# Side-chain chemistry at a loop-rich site on the Obg domain

A binding site made mostly of loops poses an awkward chemical problem: a helical partner must cover irregular aromatic and proline surfaces while satisfying the charges and backbone groups between them. Here a 79-residue minibinder faces such a site on the Obg domain of the GTPase Obg from Chlorobaculum tepidum. All structures and binding outcomes described here are computed, and none is measured.

Target sequence: MKFVDSAKISVKAGDGGRGCVSFRREKFVPKGGPDGGDGGRGGHVYLRANKQLTTLLDFKYRKSYIAGRGGHGLGARKSGKDGKDVIIGVPCGTVVRNVETGEVICDMVEDGQEIMIAKGGRGGWGNQHFATATRQAPRFAQPGEPGEEYELEMELKLM

Starting binder: MPKKYSEEYKKAQVMYALSVVATLMQLKITPGQEEVLKKYGFKSFEELFEWIKKEGEKKIHKLLEAMLDLMKVLSKENQ

Predicted complex (target, then binder):
């Protein structure tokens, strides 16, 4: 008789930060060139197999895992900070499936095995990339890309 | 599998792309920029601009790919 332990969780990689629209401010110069920095990337979500873990019980208590958002781009060509990654420990022998599609994403077999299951969003470009078109430089920042989001079903096969 | 984007995100990307292409329409096209246009099947930035207005939200993945390539060329040319 085999026994299956299972859990369902939600993972959200971080959104990328938006780019910055800014212009250098210099004494006695009415308008400086564009110097808005890029947004940082959103944090990734990883699964990591750990032989010390033997059950999916903890996932009954915490069902939502959200990586950090990428920081907003800044003036003076300063990039936003990258969002903090999240690492979710699972037992060896855990099979992971996308709930929406039914597709198996990965099989966590070896201790220490690590898989990126949700990719953080790309940071948006700031207007610094338009230095050669100062008078016509965009007054709009590029939005950051949303991070990937999934609902996962995890099954631990015992036998 | 295509990533889903909110309507808000798509509209913001279209507005950004239109702003970029409008700027480039007023400048002399470079060989690198011309290569990007050819890769995506456009004869001019004027044609790309009109396509973005009509198709940009519906074809968001093509728009984002084209804009990424274009911005890489612009970044290199700005150095």
């Amino acid at each position: 008789m085999k026994f299956v332990d299972s859990a369902k969780i939600s993972v959200k990689a971080g959104d990328g930060g938006r780019g910055c629209v800014s212009f250098r401010r210099e004494k006695f110069v009415p308008k400086g060139g564009p110097d808005g920095g890029d947004g940082g990337r959103g944090g990734h979500v990883y699964l990591r197999a750990n032989k010390q873990l033997t059950t999916l019980l903890d996932f009954k208590y915490r069902k939502s895992y959200i990586a950090g958002r990428g920081g907003h781009g800044l003036g003076a060509r300063k990039s936003g900070k990258d969002g903090k990654d999240v690492i979710i420990g699972v037992p060896c022998g855990t099979v992971v499936r996308n709930v929406e599609t039914g597709e198996v994403i990965c099989d966590m077999v070896e201790d220490g095995q690590e898989i990126m299951i949700a990719k953080g969003g790309r940071g948006g470009w700031g207007n610094q990339h338009f230095a050669t078109a100062t008078r016509q430089a965009p007054r709009f920042a590029q939005p950051g890309e949303p991070g990937e989001e999934y609902e996962l079903e995890m099954e631990l096969k015992l036998m | 599998m295509p990533k889903k984007y909110s309507e808000e995100y798509k509209k913001a990307q279209v507005m950004y792309a239109l702003s970029v292409v409008a700027t480039l329409m007023q400048l002399k096209i470079t060989p690198g920029q011309e290569e990007v246009l050819k890769k995506y099947g456009f004869k001019s930035f004027e044609e790309l601009f009109e396509w973005i207005k009509k198709e940009g939200e519906k074809k968001i993945h093509k728009l984002l790919e084209a804009m990424l390539d274009l911005m890489k060329v612009l970044s290199k040319e700005n150095q």

All mutations are in the binder, and residues numbered above 79 belong to the target. Each trial is built on, and compared with, the best design so far.

## Trial 1

Tyr5Trp, Met15Leu and Ser19Asn alter the binder's opening loop and first helix. Tyr5 rests on the target's Pro146 and Met15 on Phe140, while Ser19 grazes Pro138, Arg139 and Phe140. Predicted affinity is about the same, so the starting design stays. Trp5 keeps Pro146, and Asn19 meets Phe140 as Leu15 leaves it, changes that may offset each other.

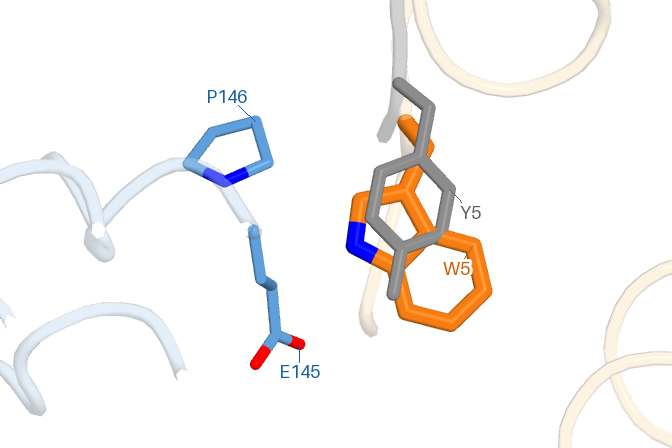
Tyr5Trp beside Glu145 and Pro146, with the old side chain gray, the new one orange and target residues blue. Throughout, dashed lines are the polar contacts of just the one model drawn; a bond that most other predictions lack is treated as absent in the text.

## Trial 2

Met1Thr and Lys4Tyr in the loop accompany Leu68Asp in helix 4. Met1 has no stable partner, Lys4 forms a salt bridge with Glu100, and Leu68 lies against Arg122. The variant is predicted to bind better, and all three mutations are kept. Thr1 and Tyr4 make no lasting contact, but Asp68 forms a salt bridge with Arg122. This charge pairing plausibly outweighs the one lost, although its effect is not isolated.

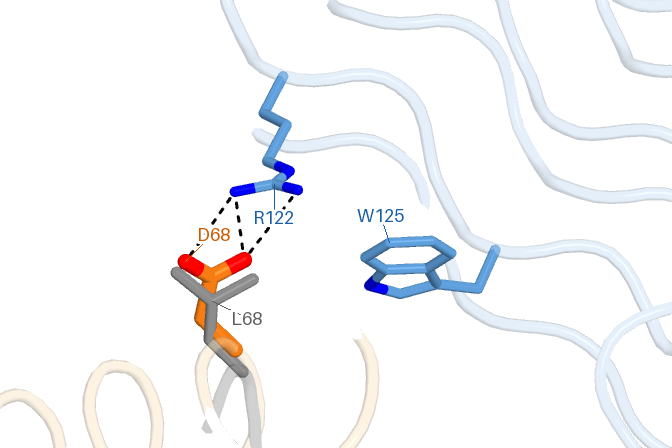
Leu68Asp with the target's Arg122 and Trp125.

## Trial 3

Thr1Met and Leu27Ala replace loop residues that have no firm hold on the target. The pair is predicted to be harmless, without a gain, and is not retained. Met1 only brushes Asn98, Thr101 and Tyr150, and Ala27 skims Ala133 and Thr134, suggesting that both positions are peripheral.

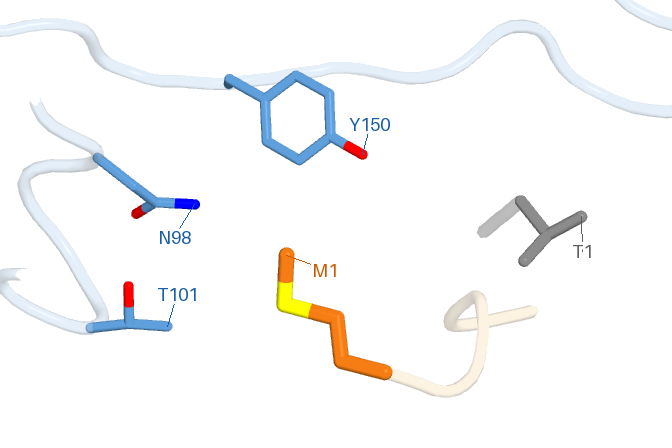
Thr1Met near Asn98, Thr101 and Tyr150, with the old binder laid onto the new pose.

## Trial 4

Ser19Leu changes a helix 1 contact with Phe140, and Met71Tyr a helix 4 contact with Trp125 and Phe130. The result is a predicted loss. Leu19 still meets Phe140, whereas Tyr71 keeps only Trp125. Flexible methionine may fit between the target's aromatics better than a rigid ring, though Leu19 could also contribute.

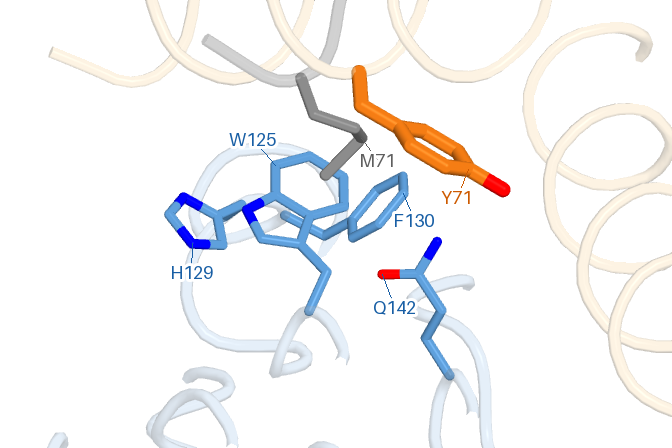
Met71Tyr among Trp125, His129, Phe130 and Gln142.

## Trial 5

In helix 1, Ala12Gly removes a methyl group at the edge of Pro143, and Val20Asp replaces a side chain lying against Phe130 and Phe140. Predicted affinity is far lower, and the binder cannot be placed reliably. Burying a carboxylate against phenyl rings is probably costly, and glycine may also loosen the helix.

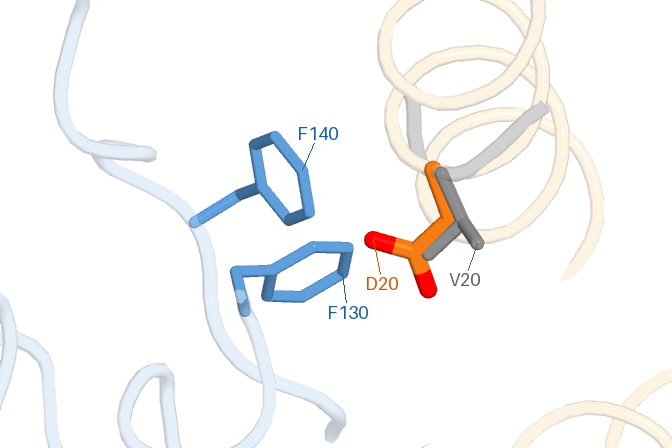
Val20Asp beside Phe130 and Phe140, with the variant laid onto the earlier design's pose.

## Trial 6

This trial combines Tyr5Phe, Gln13Tyr and Asn78Gln. Each original residue makes a hydrogen bond: Tyr5 to Glu145, Gln13 in helix 1 to Gln142, and Asn78 in helix 4 to the Gln128 backbone. The combination is expected to reduce affinity. Those bonds disappear, Gln78 moves to Thr132, and the binder shifts, breaking the salt bridge from Asp68 to Arg122. Lost polar pairing is a likely cause, but no single mutation can be blamed.

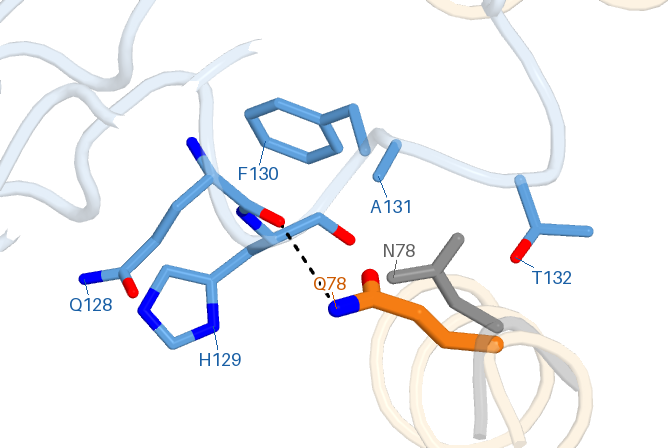
Asn78Gln along target residues Gln128 to Thr132, with the old binder laid onto the new pose.

## Trial 7

Thr1Tyr alters the free N-terminus, and Tyr16Ser a helix 1 residue that covers Phe140, Ala141 and Gln142. The variant is predicted to bind far worse, with no dependable bound arrangement. Serine presumably cannot fill the space of the ring, although the terminal change is not tested separately.

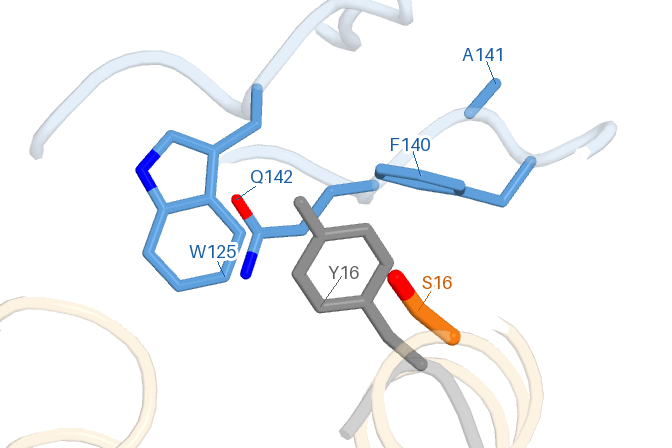
Tyr16Ser with Trp125, Phe140, Ala141 and Gln142.

## Trial 8

Thr1Asn again changes the unengaged terminus, while Leu74Phe enlarges a helix 4 residue touching Phe130. Predicted affinity is essentially unchanged, and neither mutation is kept. Asn1 stays free and Phe74 meets the same Phe130, so either hydrophobic side chain seems adequate at position 74.

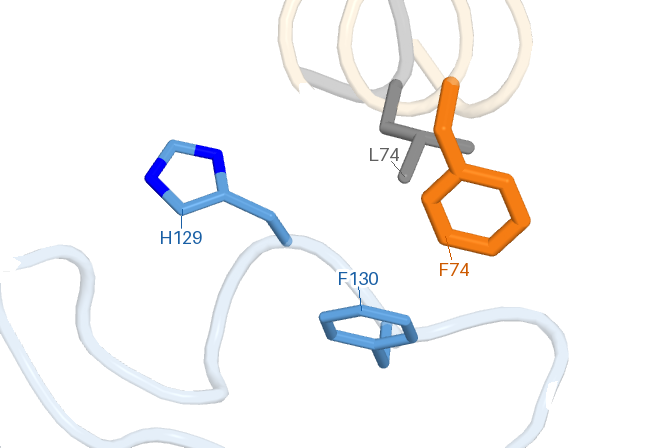
Leu74Phe next to His129 and Phe130.

## Trial 9

Tyr5Glu and Tyr9Leu replace tyrosines in the loop and helix 1 that both contact Glu145 and Pro146. A large predicted loss follows, and the modelled complex is too uncertain to assign contacts. Glu5 would put a negative charge where tyrosine donates a hydrogen bond to Glu145, so repulsion is plausible, but a share for Leu9 cannot be excluded.

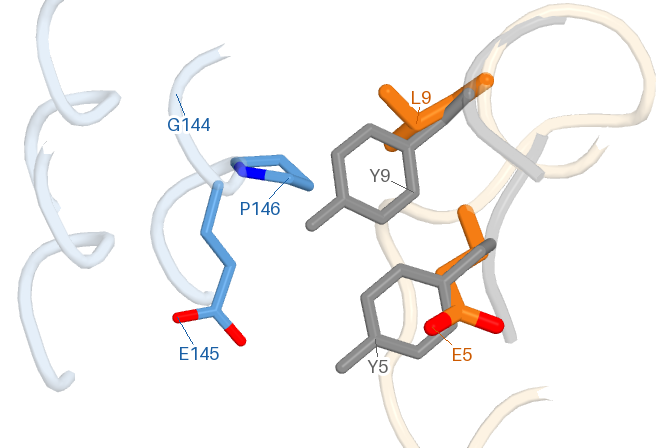
Tyr9Leu and Tyr5Glu near Gly144, Glu145 and Pro146, with the variant laid onto the earlier design's pose.

## Trial 10

Pro2Lys, Tyr9Trp and Gln13Leu come together. Pro2 lacks a steady partner, Tyr9 lies on Glu145 and Pro146, and Gln13 bonds to Gln142 while touching Pro143. The set is predicted to be harmful. Lys2 grazes Tyr150 and Trp9 adds a hydrogen bond to the Gly144 backbone, but Leu13 scarcely reaches Pro143. Losing the glutamine's amide may cost more than these additions return.

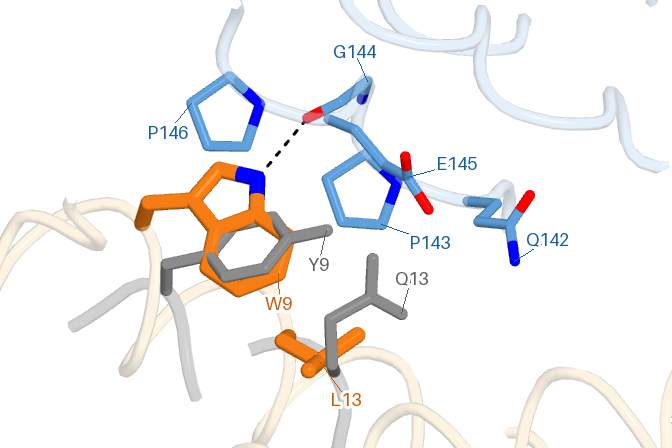
Tyr9Trp and Gln13Leu along target residues Gln142 to Pro146.

## Trial 11

Thr1Met at the free terminus is paired with Tyr16Trp, at the ring covering Phe140, Ala141 and Gln142. The pair is expected to enhance affinity greatly, and both mutations are carried forward. Trp16 keeps those partners and also reaches Trp125, while Gln13 gains a hydrogen bond to the Pro143 backbone. Met1 merely skims Tyr150 and made no evident difference in trial 3, so the larger indole, bridging two stretches of the target, is the probable cause.

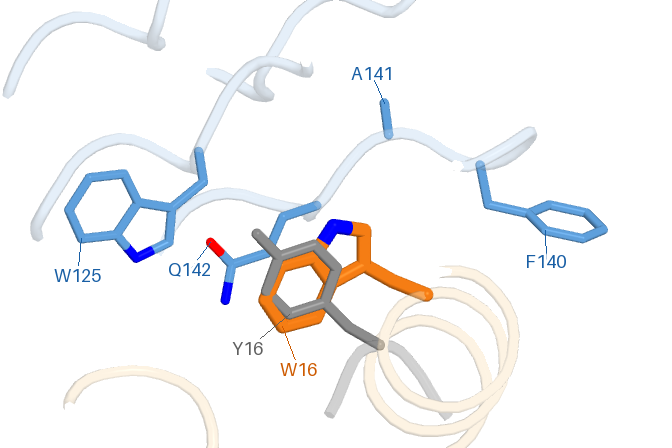
Tyr16Trp with Trp125, Phe140, Ala141 and Gln142.

## Trial 12

Met1Ala shortens the residue skimming Tyr150, and Tyr9Ile replaces a ring now touching Pro143, Glu145 and Pro146. Predicted affinity is higher, making this the best design so far. Neither new residue does more than brush the target, so their contacts do not explain the gain. Elsewhere Val20 meets Phe140, Leu64 meets Glu145 and Asp68 settles against Arg122, while other contacts lapse, perhaps reflecting a subtle reseating.

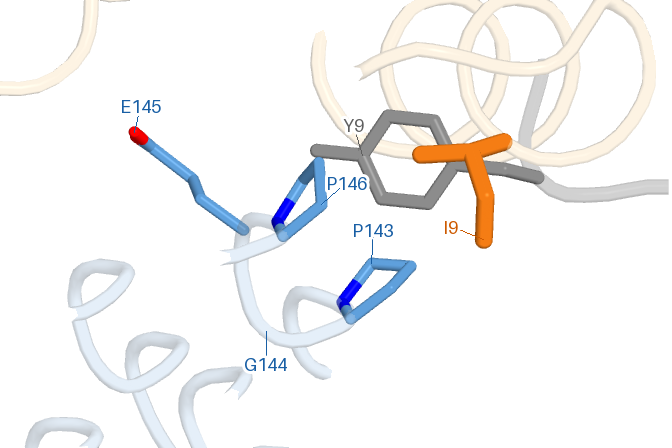
Tyr9Ile beside target residues Pro143 to Pro146.

## Trial 13

Gln13Ser shortens the residue bonded to Gln142 and the Pro143 backbone, and Ser19Phe enlarges a neighbor of Phe140. This variant is predicted to bind worse. Phe19 touches Pro138 as well as Phe140, but Ser13 loses the hydrogen bonds. Serine is probably too short to make them, though the bulk of Phe19 may matter too.

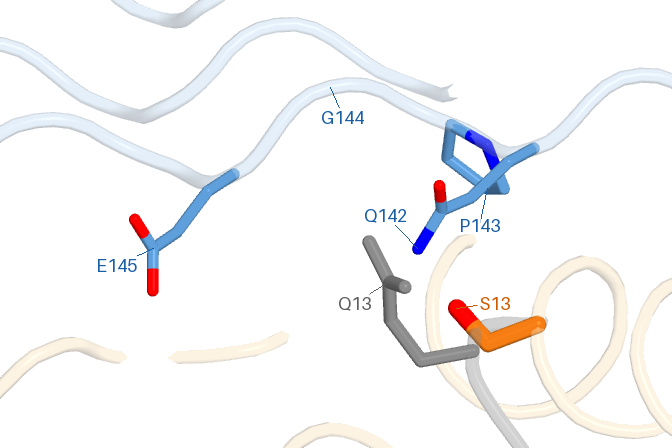
Gln13Ser facing target residues Gln142 to Glu145.

## Trial 14

Ser19Ala removes a hydroxyl beside Phe140, and Asn78Tyr replaces an amide that bonds to the Gln128 backbone and leans on His129. The pair is expected to reduce affinity. Ala19 retains its contact, whereas Tyr78 only grazes the target's Arg77, Ala131 and Thr132, making position 78 the likelier source of the loss.

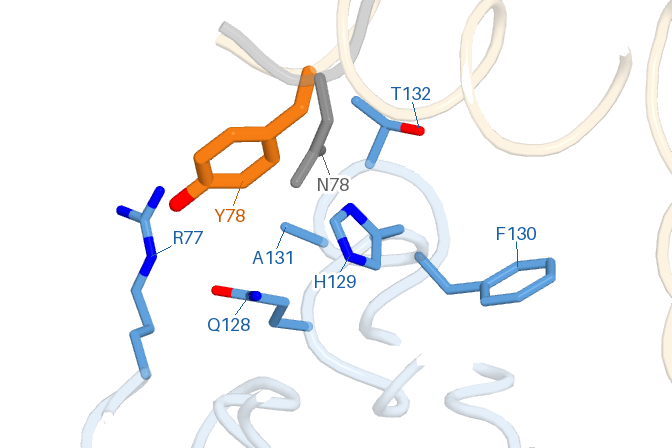
Asn78Tyr with the target's Arg77 and Gln128 to Thr132.

## Trial 15

Leu64Ile and Asn78His both lie in helix 4, where Leu64 touches Glu145 and Asn78 engages Gln128 and His129. Predicted affinity is lower. Yet Ile64 keeps its partner, and His78 preserves the backbone hydrogen bond while adding Phe130 and Ala131. The contacts offer no clear explanation.

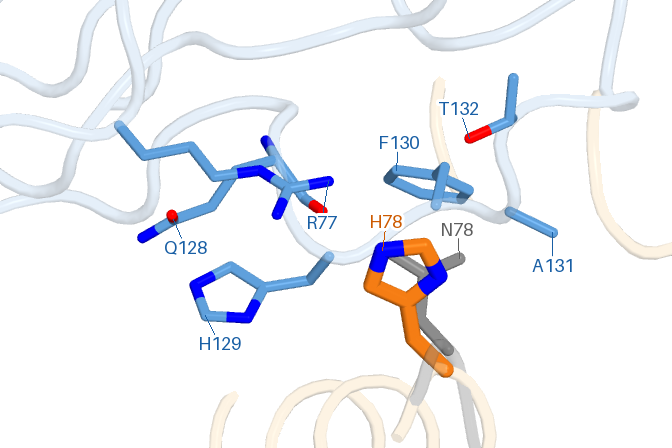
Asn78His with the target's Arg77 and Gln128 to Thr132.

## Trial 16

Gln13Phe replaces the amide bonded to Gln142 and Pro143, and Trp16Tyr the indole against Trp125, Ala141 and Gln142. Together they are predicted to be very harmful. Phe13 touches Pro143 without hydrogen bonding, and Tyr16 lies along Phe140 to Pro143 but misses Trp125. Both losses probably count, the second in keeping with trial 11.

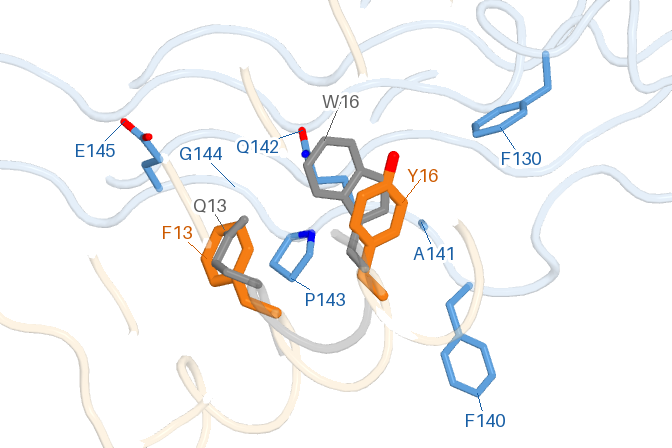
Trp16Tyr and Gln13Phe with Phe130 and target residues Phe140 to Glu145.

## Trial 17

Gln13Met alters the same partner of Gln142 and Pro143, while Met71Val shortens a residue nestled among Trp125, His129 and Phe130. The variant is predicted to bind far worse. Met13 keeps the packing but not the hydrogen bonds, and Val71 no longer reaches Phe130. Lost polarity and lost reach may compound each other.

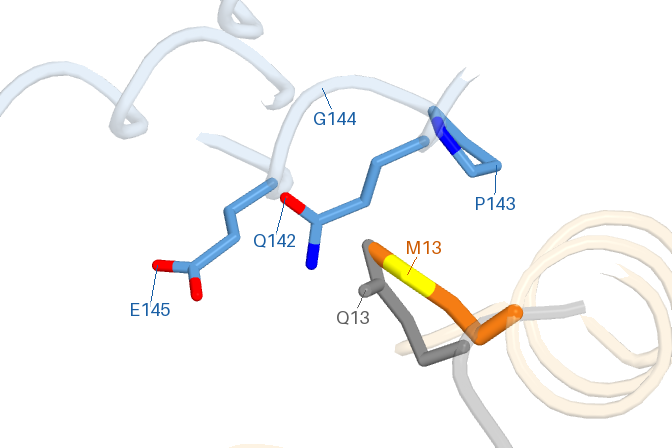
Gln13Met facing target residues Gln142 to Glu145.

## Trial 18

Pro2Glu and Tyr4His change the opening loop, where Pro2 now rests on Tyr150 and Tyr4 lies against Glu149, bonding to its backbone. Predicted affinity is about the same, and neither mutation is adopted. Glu2 has no stable contact and His4 only brushes Pro146 and Glu149, suggesting that these outlying interactions contribute little.

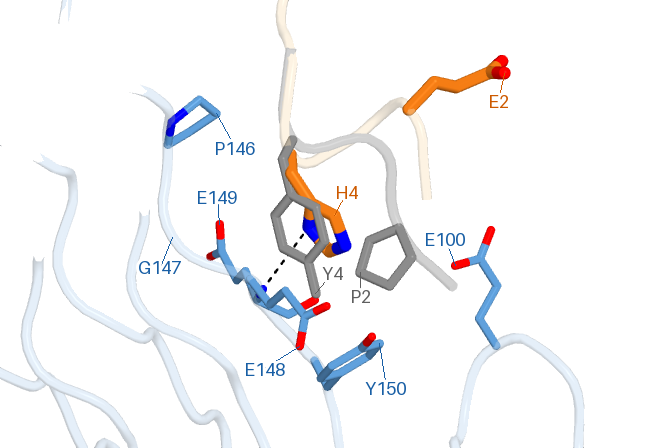
Tyr4His and Pro2Glu near Glu100 and target residues Pro146 to Tyr150.

## What the target wants from a binder

The best design overall comes from trial 12 and is predicted to bind far better than the start, with a confidently modelled interface. It carries Met1Ala, Lys4Tyr, Tyr9Ile, Tyr16Trp and Leu68Asp.

Final binder: APKYYSEEIKKAQVMWALSVVATLMQLKITPGQEEVLKKYGFKSFEELFEWIKKEGEKKIHKLLEAMDDLMKVLSKENQ

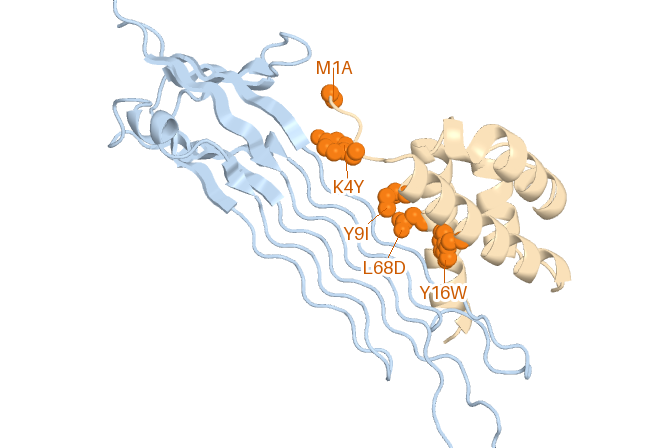
The final complex, with the target pale blue, the binder pale orange and side chains that differ from the start as orange spheres.

The predictions favor a hydrophobic center: tryptophan at binder position 16, spanning Trp125 to Gln142, a nonpolar residue such as valine at 20 against Phe130 and Phe140, and flexible methionine at 71. Around it they favor well-matched polar groups: Gln13 for Gln142 and the Pro143 backbone, Asp68 for Arg122, Tyr5 for Glu145 and Asn78 for the Gln128 backbone. Positions 1, 2 and 4 appear tolerant, position 74 accepts leucine or phenylalanine, and position 9 needs no aromatic ring.

Because every trial combines mutations, these individual preferences remain inferences. With that caution, the predictions argue against acidic residues at 5 or 20, a small side chain at 16, tyrosine or valine at 71, and replacing the glutamine at 13 or the asparagine at 78.